The starting design is a nanobody directed at an SIS domain-containing protein from Candidatus Koribacter versatilis, and it has no well-defined place on that target. Every complex described here is a prediction, and effects on binding are computed from those models, not measured.

Target sequence: MCQAIGRKLDSTRKETVMATAVYFNPVRTQFDWHRRIVDSLGLHFVATASVTETLHFMEEKFVSLVLLSNSGGYGLEDAAFPIKARHTDTKVVVLASNQAPDRLPDHVDAWICVADHEDIVRERLRAFAGSEVAVS

Starting nanobody: QVQLAETGGGLVQPGGARTLSCAASESLFNFFSMGWYRQAPGKPRELVAEIWRSGRAYYGDSLKGRFTISRDNAANTVNLQMNNLAPEDTALYYCNALGLEDDTVQDYWGQGTQVTVSS

Here is the predicted structure of the unmutated complex.
Amino acid sequence: MCQAIGRKLDSTRKETVMATAVYFNPVRTQFDWHRRIVDSLGLHFVATASVTETLHFMEEKFVSLVLLSNSGGYGLEDAAFPIKARHTDTKVVVLASNQAPDRLPDHVDAWICVADHEDIVRERLRAFAGSEVAVS
Amino acid sequence: QVQLAETGGGLVQPGGARTLSCAASESLFNFFSMGWYRQAPGKPRELVAEIWRSGRAYYGDSLKGRFTISRDNAANTVNLQMNNLAPEDTALYYCNALGLEDDTVQDYWGQGTQVTVSS
Repeated sequence: MCQAIGRKLDSTRKETVMATAVYFNPVRTQFDWHRRIVDSLGLHFVATASVTETLHFMEEKFVSLVLLSNSGGYGLEDAAFPIKARHTDTKVVVLASNQAPDRLPDHVDAWICVADHEDIVRERLRAFAGSEVAVS
Repeated sequence: QVQLAETGGGLVQPGGARTLSCAASESLFNFFSMGWYRQAPGKPRELVAEIWRSGRAYYGDSLKGRFTISRDNAANTVNLQMNNLAPEDTALYYCNALGLEDDTVQDYWGQGTQVTVSS
């Protein structure tokens, strides 16, 4: 019989580290909506309050996605640049209530309008959800 | 080889005020951000304040508006004004900076300056 890898592993669990999405939130606004969206993608959710905190967290955990807010009270490129400069494979996505500019800000991978229905926002973010990282 | 030097620590009475200063060995404009972190014995290091090159400042959650970070370009320092100090503010305070070196983001740390609040 074909032994499915999953069947044999039912008695020996494969350890998988879920990717993390970081919500950059230096002005400490509410993030219940952001957490709900990220949770529904199967990612761990973390909010951070500074670029230094974000970079240190990313050195300790697998972060596949960083979420910025166009209304978050900071310059988008100022936040995105140091993250991308140190972690080039991490996707940096702006969540905004308005439509994207003609060109994306530097170091930003996507602009997602949050005025759409939550299911649509979730599907757009799914393209940037990270993959599982196996640990030994 | 960026060096950060903290000054201004010491013993202070509850309700008192103190200003910490961080001198950088390079121009402050070389850094994306500079800031202050603190660590009390047995506790994790936590953000106190940071100031970005743009001039925007951000503060840690536990400060309740008592602290102000500012940049003095003429003195080439980043300063932390601390008011209404309480025993829970007792900690080792570290200066931190983020900069670019050869297209790589580097973080730099001072040795720390102790602030002790006791009656």

Residues are numbered sequentially along each chain, not by an antibody scheme. Edits are always in the nanobody, and each variant is compared with the parent, the best design so far.

The first variant is Ser54Tyr/Tyr58Met/Leu100Gln, with two edits in CDR2 and one in CDR3. None of the old residues has an assignable contact. Predicted binding is reduced. The complex remains undefined, so contacts cannot say why.

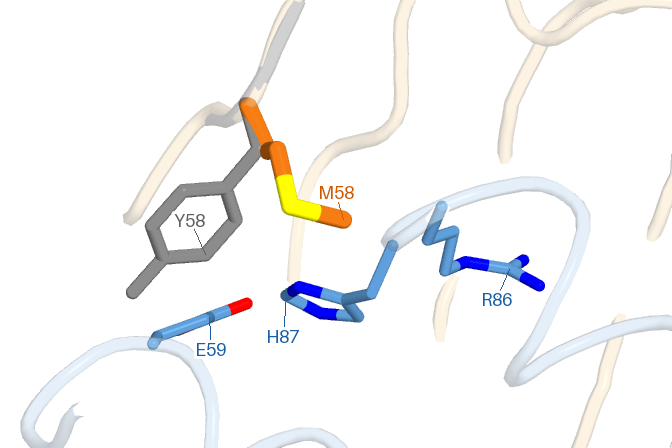
Tyr58Met near target Glu59, Arg86 and His87, with the old binder overlaid on the new pose; in close-ups, old side chains are gray, new ones orange and target residues blue. Only one of the repeated predictions is pictured each time, with dashes for its possible hydrogen bonds; the text goes by what most predictions agree on, which may be fewer bonds.

Arg56Ser/Tyr59Arg moves a positive charge along CDR2 and removes an aromatic ring, again at positions without known partners. The predicted effect is negative, and the nanobody still finds no settled position.

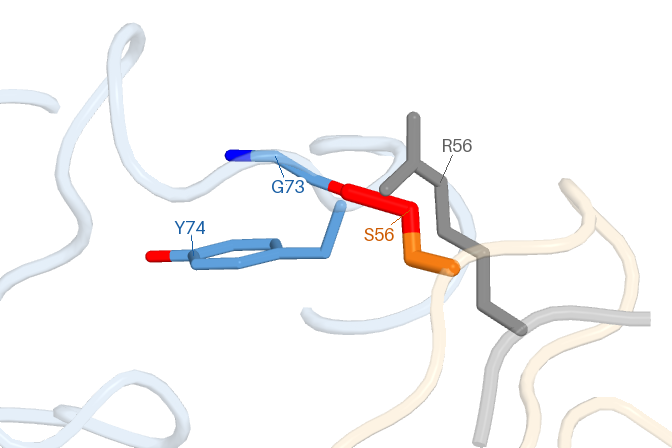
Arg56Ser with target Gly73 and Tyr74.

Leu98Asn/Asp107Gln puts amides in place of a hydrophobic and an acidic CDR3 residue, neither with a defined contact. Predicted affinity decreases. No reliable interface emerges, and the starting design remains the parent.

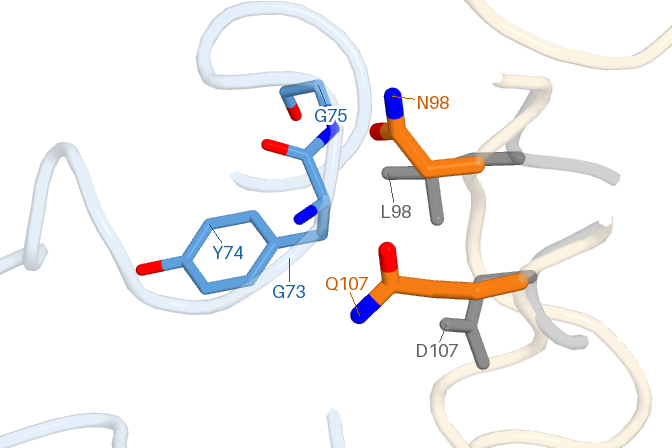
Leu98Asn/Asp107Gln near target Gly73, Tyr74 and Gly75, with the old binder overlaid on the new pose.

Trp52Phe/Gly99Ser/Thr104Glu shrinks a CDR2 aromatic and alters two CDR3 positions, all so far without partners. Predicted binding is greatly improved, and this becomes the parent. A defined complex appears, with Phe52 against target Val51 and Asp78. Glu104 grazes target Arg86, while Ser99 makes no consistent contact. The smaller ring may fit where tryptophan cannot, but this variant alone cannot divide the credit.

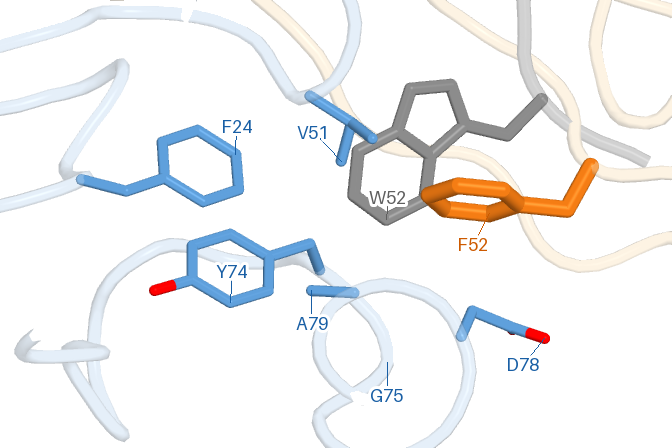
Trp52Phe among target Phe24, Val51, Tyr74 and Asp78.

Phe52Ala cuts the side chain lying on target Val51 and Asp78 down to a methyl group. Predicted affinity decreases sharply. The model no longer places the nanobody reliably, and since this is a single edit, it points to the ring as an anchor.

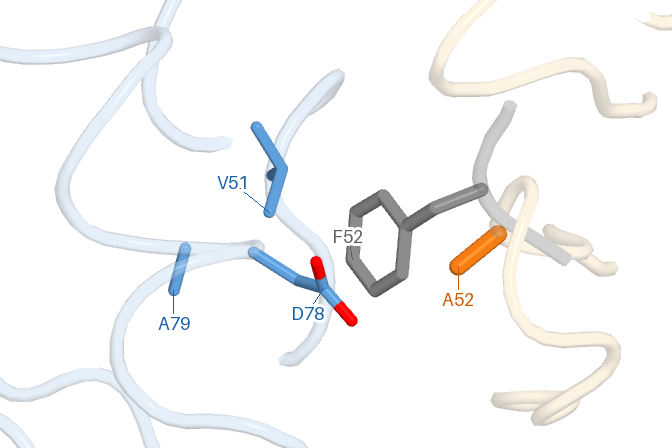
Phe52Ala with target Val51, Asp78 and Ala79.

Phe52Trp/Glu104Thr restores two starting residues, replacing the ring on target Val51 and Asp78 and the acid near target Arg86. The predicted effect is strongly negative. The defined complex disappears, so Ser99, the only remaining difference from the start, is not enough to hold it.

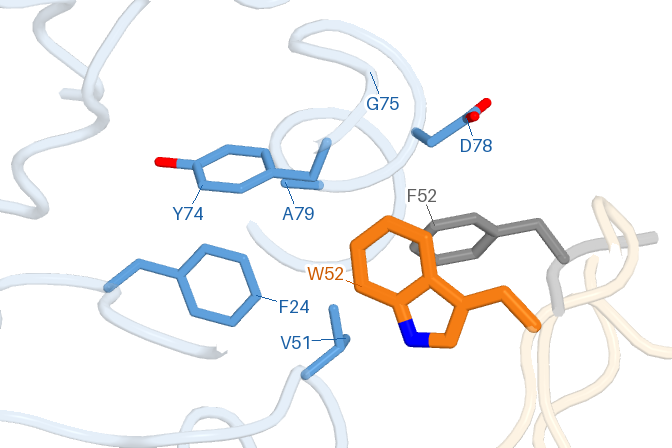
Phe52Trp among target Phe24, Val51, Tyr74 and Asp78.

Next comes Arg56Asn/Val105Ile. In CDR2, Arg56 rests on target Gly75 and forms a salt bridge with Asp78; in CDR3, Val105 lies against target Leu55, His56, Glu59 and Arg86. Predicted binding is improved, and both edits are carried forward. Asn56 hydrogen-bonds to Asp78, so a neutral partner can serve this acid. Ile105 keeps the Leu55, Glu59 and Arg86 contacts, perhaps filling that helical surface better, though either edit could supply the gain.

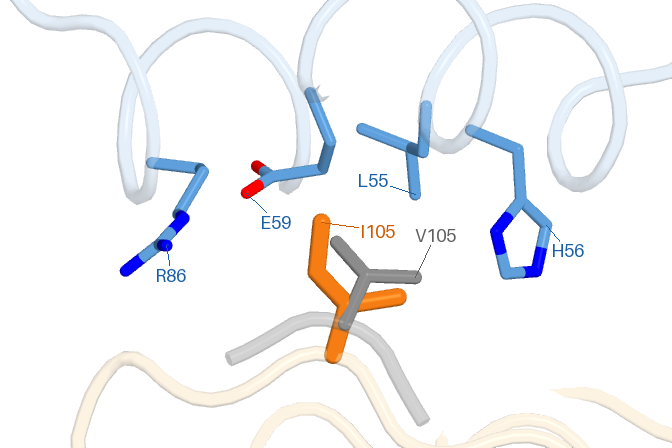
Val105Ile with target Leu55, His56, Glu59 and Arg86.

Tyr59Lys/Leu98Glu/Asp107Tyr changes the charge at three positions. Tyr59 brushes target Pro26 and Val27, Leu98 lightly meets target Thr52 and Leu55, and Asp107 lies against target His56 and hydrogen-bonds to it. Predicted affinity decreases steeply. No dependable pose survives. Placing an acid near Leu55 and removing the partner of His56 are both plausible costs.

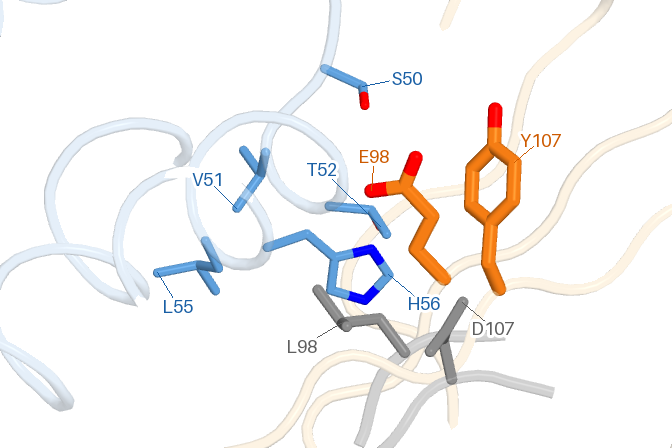
Leu98Glu/Asp107Tyr with target Thr52, Leu55 and His56.

Tyr58Phe/Tyr59Phe removes two hydroxyls from CDR2. Tyr59 only skims target Pro26 and Val27, whereas Tyr58 sits among target Phe24, Pro26, Ser50 and Tyr74 and hydrogen-bonds to the Val51 backbone. Predicted binding is greatly reduced. The nanobody loses its defined position, probably because phenylalanine cannot make that bond, although the two edits are not separated.

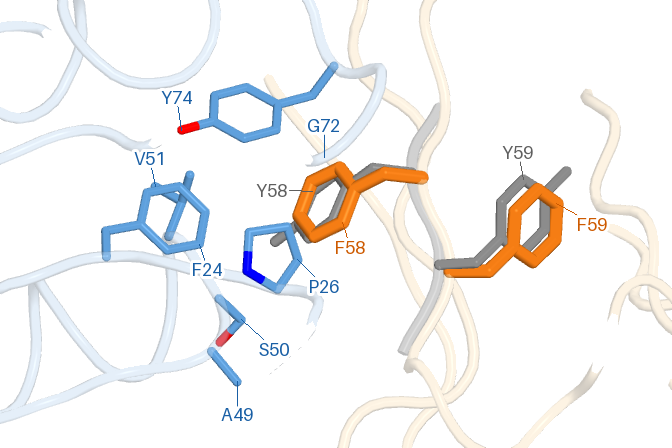
Tyr58Phe/Tyr59Phe with target Phe24, Pro26, Ser50, Val51 and Tyr74.

Phe52Leu/Ile105Val trims two hydrophobic residues, the first touching target Val51 and Asp78, the second target Leu55, Glu59 and Arg86. The predicted effect is large and negative. Leu52 meets Tyr74 and Asp78 but leaves Val51, while Val105 touches Leu55, Pro82 and Arg86, with a backbone hydrogen bond to the last. Binder Tyr37 and Asn96 gain contacts with target Thr52, but binder Tyr58 loses Phe24 and its bond to Val51. Leucine may lack the flat surface needed to seat CDR2.

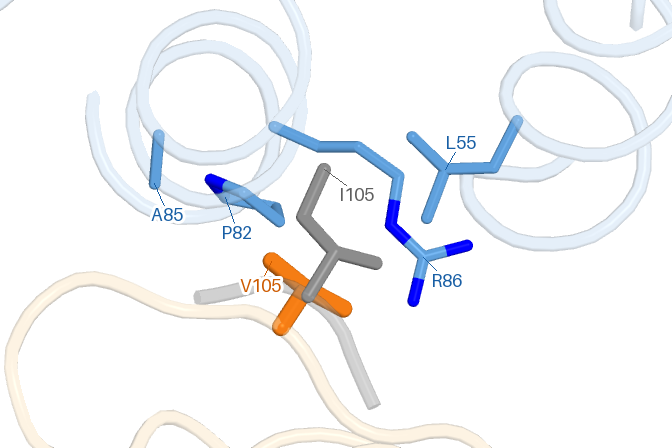
Ile105Val with target Leu55, Pro82 and Arg86, with the old binder overlaid on the new pose.

Asp103Gly removes an acidic side chain from a CDR3 residue whose backbone hydrogen-bonds to target Arg86. Predicted affinity increases, making this the parent. Gly103 only grazes Arg86, but binder Phe32 now reaches target Leu55, and framework Tyr37 rests on and hydrogen-bonds to target Thr52. Some contacts go, including binder Leu100 with target Pro82 and Ile105 with Glu59. Glycine's flexibility may let the nanobody settle more favorably, so the benefit seems indirect.

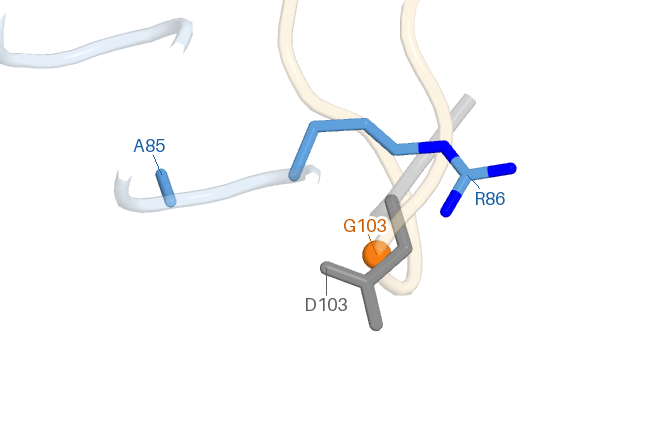
Asp103Gly with target Ala85 and Arg86.

Phe32Tyr/Phe52Leu/Tyr58Phe alters three rings. Phe32, in CDR1, touches target Leu55 and Pro82; Phe52 covers target Val51 and Asp78; Tyr58 occupies its site by target Phe24, bonded to the Val51 backbone. Predicted binding is reduced by a wide margin. Tyr32 shifts to Phe81, Leu52 makes only glancing contacts, and Phe58 lies along Pro26, Val27, Gly73 and Tyr74 without the bond. Binder Tyr37 and Asn56 also lose hydrogen bonds, suggesting that the whole interface slips.

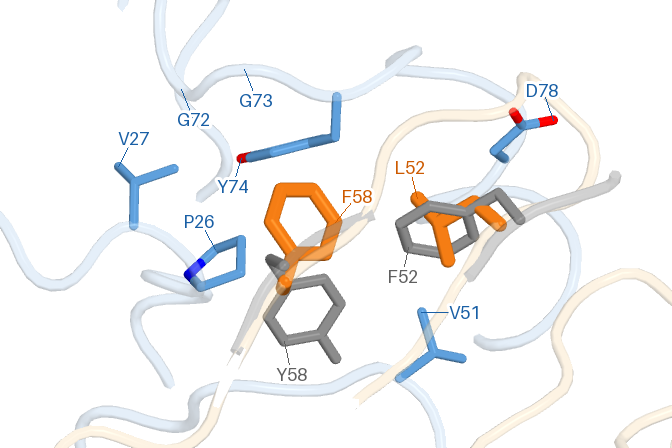
Tyr58Phe and Phe52Leu with target Pro26, Val51, Tyr74 and Asp78, with the old binder overlaid on the new pose.

Phe32Tyr/Tyr58Phe/Asp107Glu adds a hydroxyl beside target Leu55 and Pro82, removes the one bonded to target Val51, and lengthens the acid paired with target His56. Predicted affinity decreases greatly. The complex is undefined even with Phe52 present, so chemically conservative edits can together be very costly.

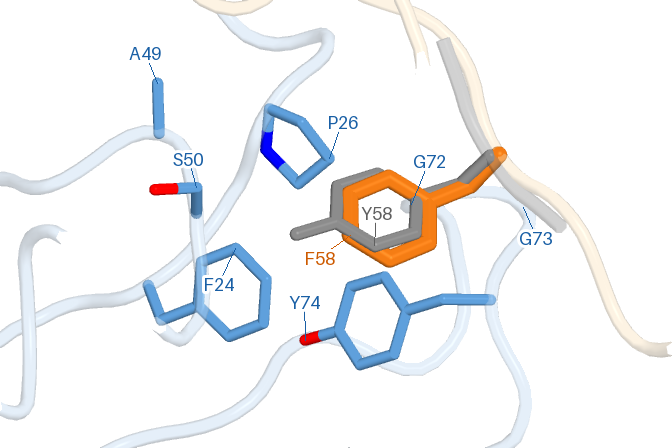
Tyr58Phe with target Phe24, Pro26, Ser50 and Tyr74.

Phe52Leu/Tyr58Phe/Asp107Glu changes both CDR2 rings that contact target Val51, along with the partner of target His56. The predicted effect is heavily negative. Glu107 preserves the His56 contact and hydrogen bond, but Leu52 hardly reaches Val51 and Asp78, and Phe58 loses Phe24, Ser50 and the Val51 bond. Binder Glu50 and Asn56 give up their bonds to target Thr52 and Asp78. The damage therefore seems to center on CDR2.

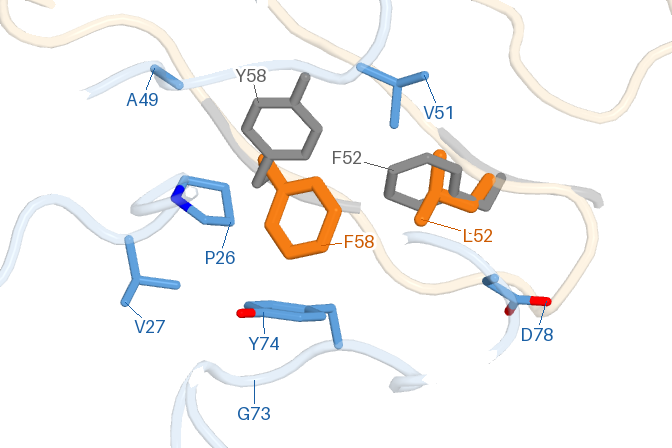
Tyr58Phe and Phe52Leu with target Pro26, Val51, Tyr74 and Asp78, with the old binder overlaid on the new pose.

In Tyr59Arg/Ile105Val, the old tyrosine just brushes target Pro26, and the isoleucine lies on target Leu55 and Arg86. Predicted binding is reduced. Arg59 remains peripheral and Val105 keeps both partners, so local contacts explain little. Elsewhere, some contacts form, but binder Phe32 leaves Leu55 and Glu50 loses its bond to the target Val51 backbone. A preference for isoleucine would fit all the variants at position 105, though none isolates it.

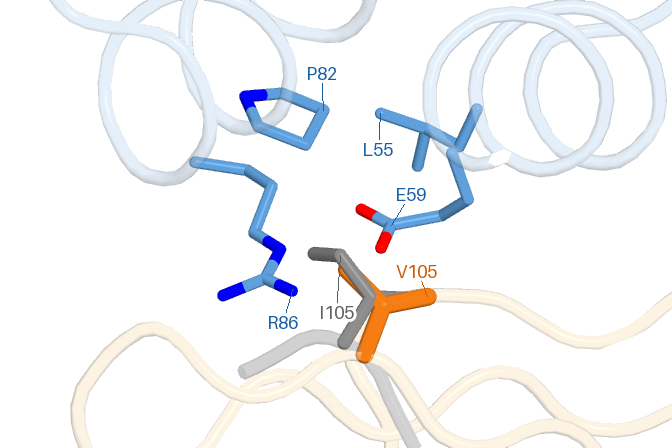
Ile105Val with target Leu55, Glu59, Pro82 and Arg86.

Ser33Val/Tyr58Phe changes a CDR1 residue with no consistent contact, together with the tyrosine bonded to target Val51. Predicted affinity decreases markedly. Val33 lightly touches target Thr52, and Phe58 retains only Pro26 and Tyr74. Binder Asp61 and Asn96 lose hydrogen bonds to target Arg28 and Thr52. Tyr58Phe is never tested alone, but every variant carrying it fares far worse, which suggests that the hydroxyl fixes the ring in place.

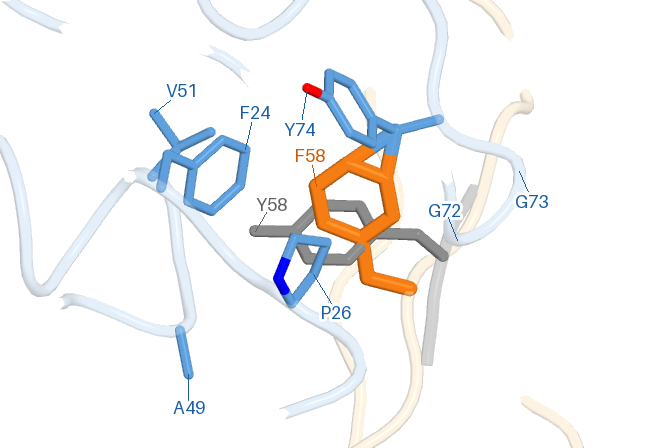
Tyr58Phe with target Phe24, Pro26, Val51 and Tyr74.

The best design overall is the parent established by Asp103Gly. It carries Trp52Phe/Arg56Asn/Gly99Ser/Asp103Gly/Thr104Glu/Val105Ile, has a well-defined modelled interface, and its predicted binding is greatly improved over the start.

Final nanobody: QVQLAETGGGLVQPGGARTLSCAASESLFNFFSMGWYRQAPGKPRELVAEIFRSGNAYYGDSLKGRFTISRDNAANTVNLQMNNLAPEDTALYYCNALSLEDGEIQDYWGQGTQVTVSS

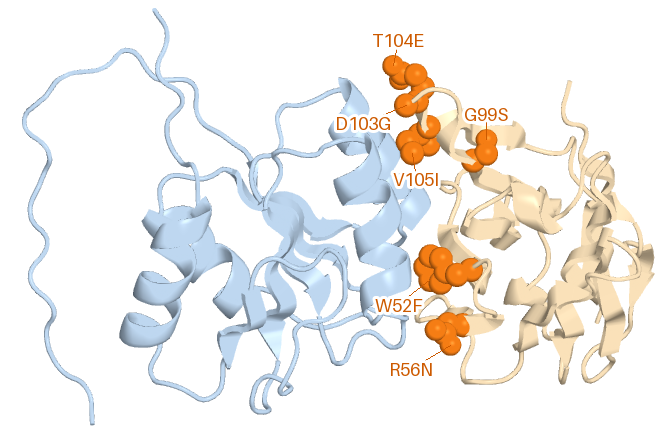
The final complex, with the target pale blue, the binder pale orange and side chains that differ from the start as orange spheres.

For this target, the predictions favor two aromatic anchors in CDR2: phenylalanine at 52 against target Val51 and Asp78, and tyrosine at 58 among target Phe24, Pro26, Ser50 and Tyr74, bonded to the Val51 backbone. Polar residues surround them in the model. Binder Ser54 and Asn56 hydrogen-bond to target Asp78; Tyr37, Glu50 and Asn96 to target Thr52; and Asp61 to the target Arg28 backbone.

On the helical surface, the favored design sets hydrophobic Phe32 and Ile105 against target Leu55, Leu98 against Thr52, and Asp107 against His56. Its Glu104 forms a salt bridge with target Arg86, despite the like charge of target Glu59 nearby, and flexible glycine is preferred to aspartate at 103.

The predictions argue against alanine at 52 and, on the evidence of combined edits, against leucine or tryptophan there, loss of the Tyr58 hydroxyl, and valine at 105. Tyrosine at 32, a positive charge at 59, and polar replacements for Leu98 also appear only in variants with reduced predicted binding, though their individual costs are unknown.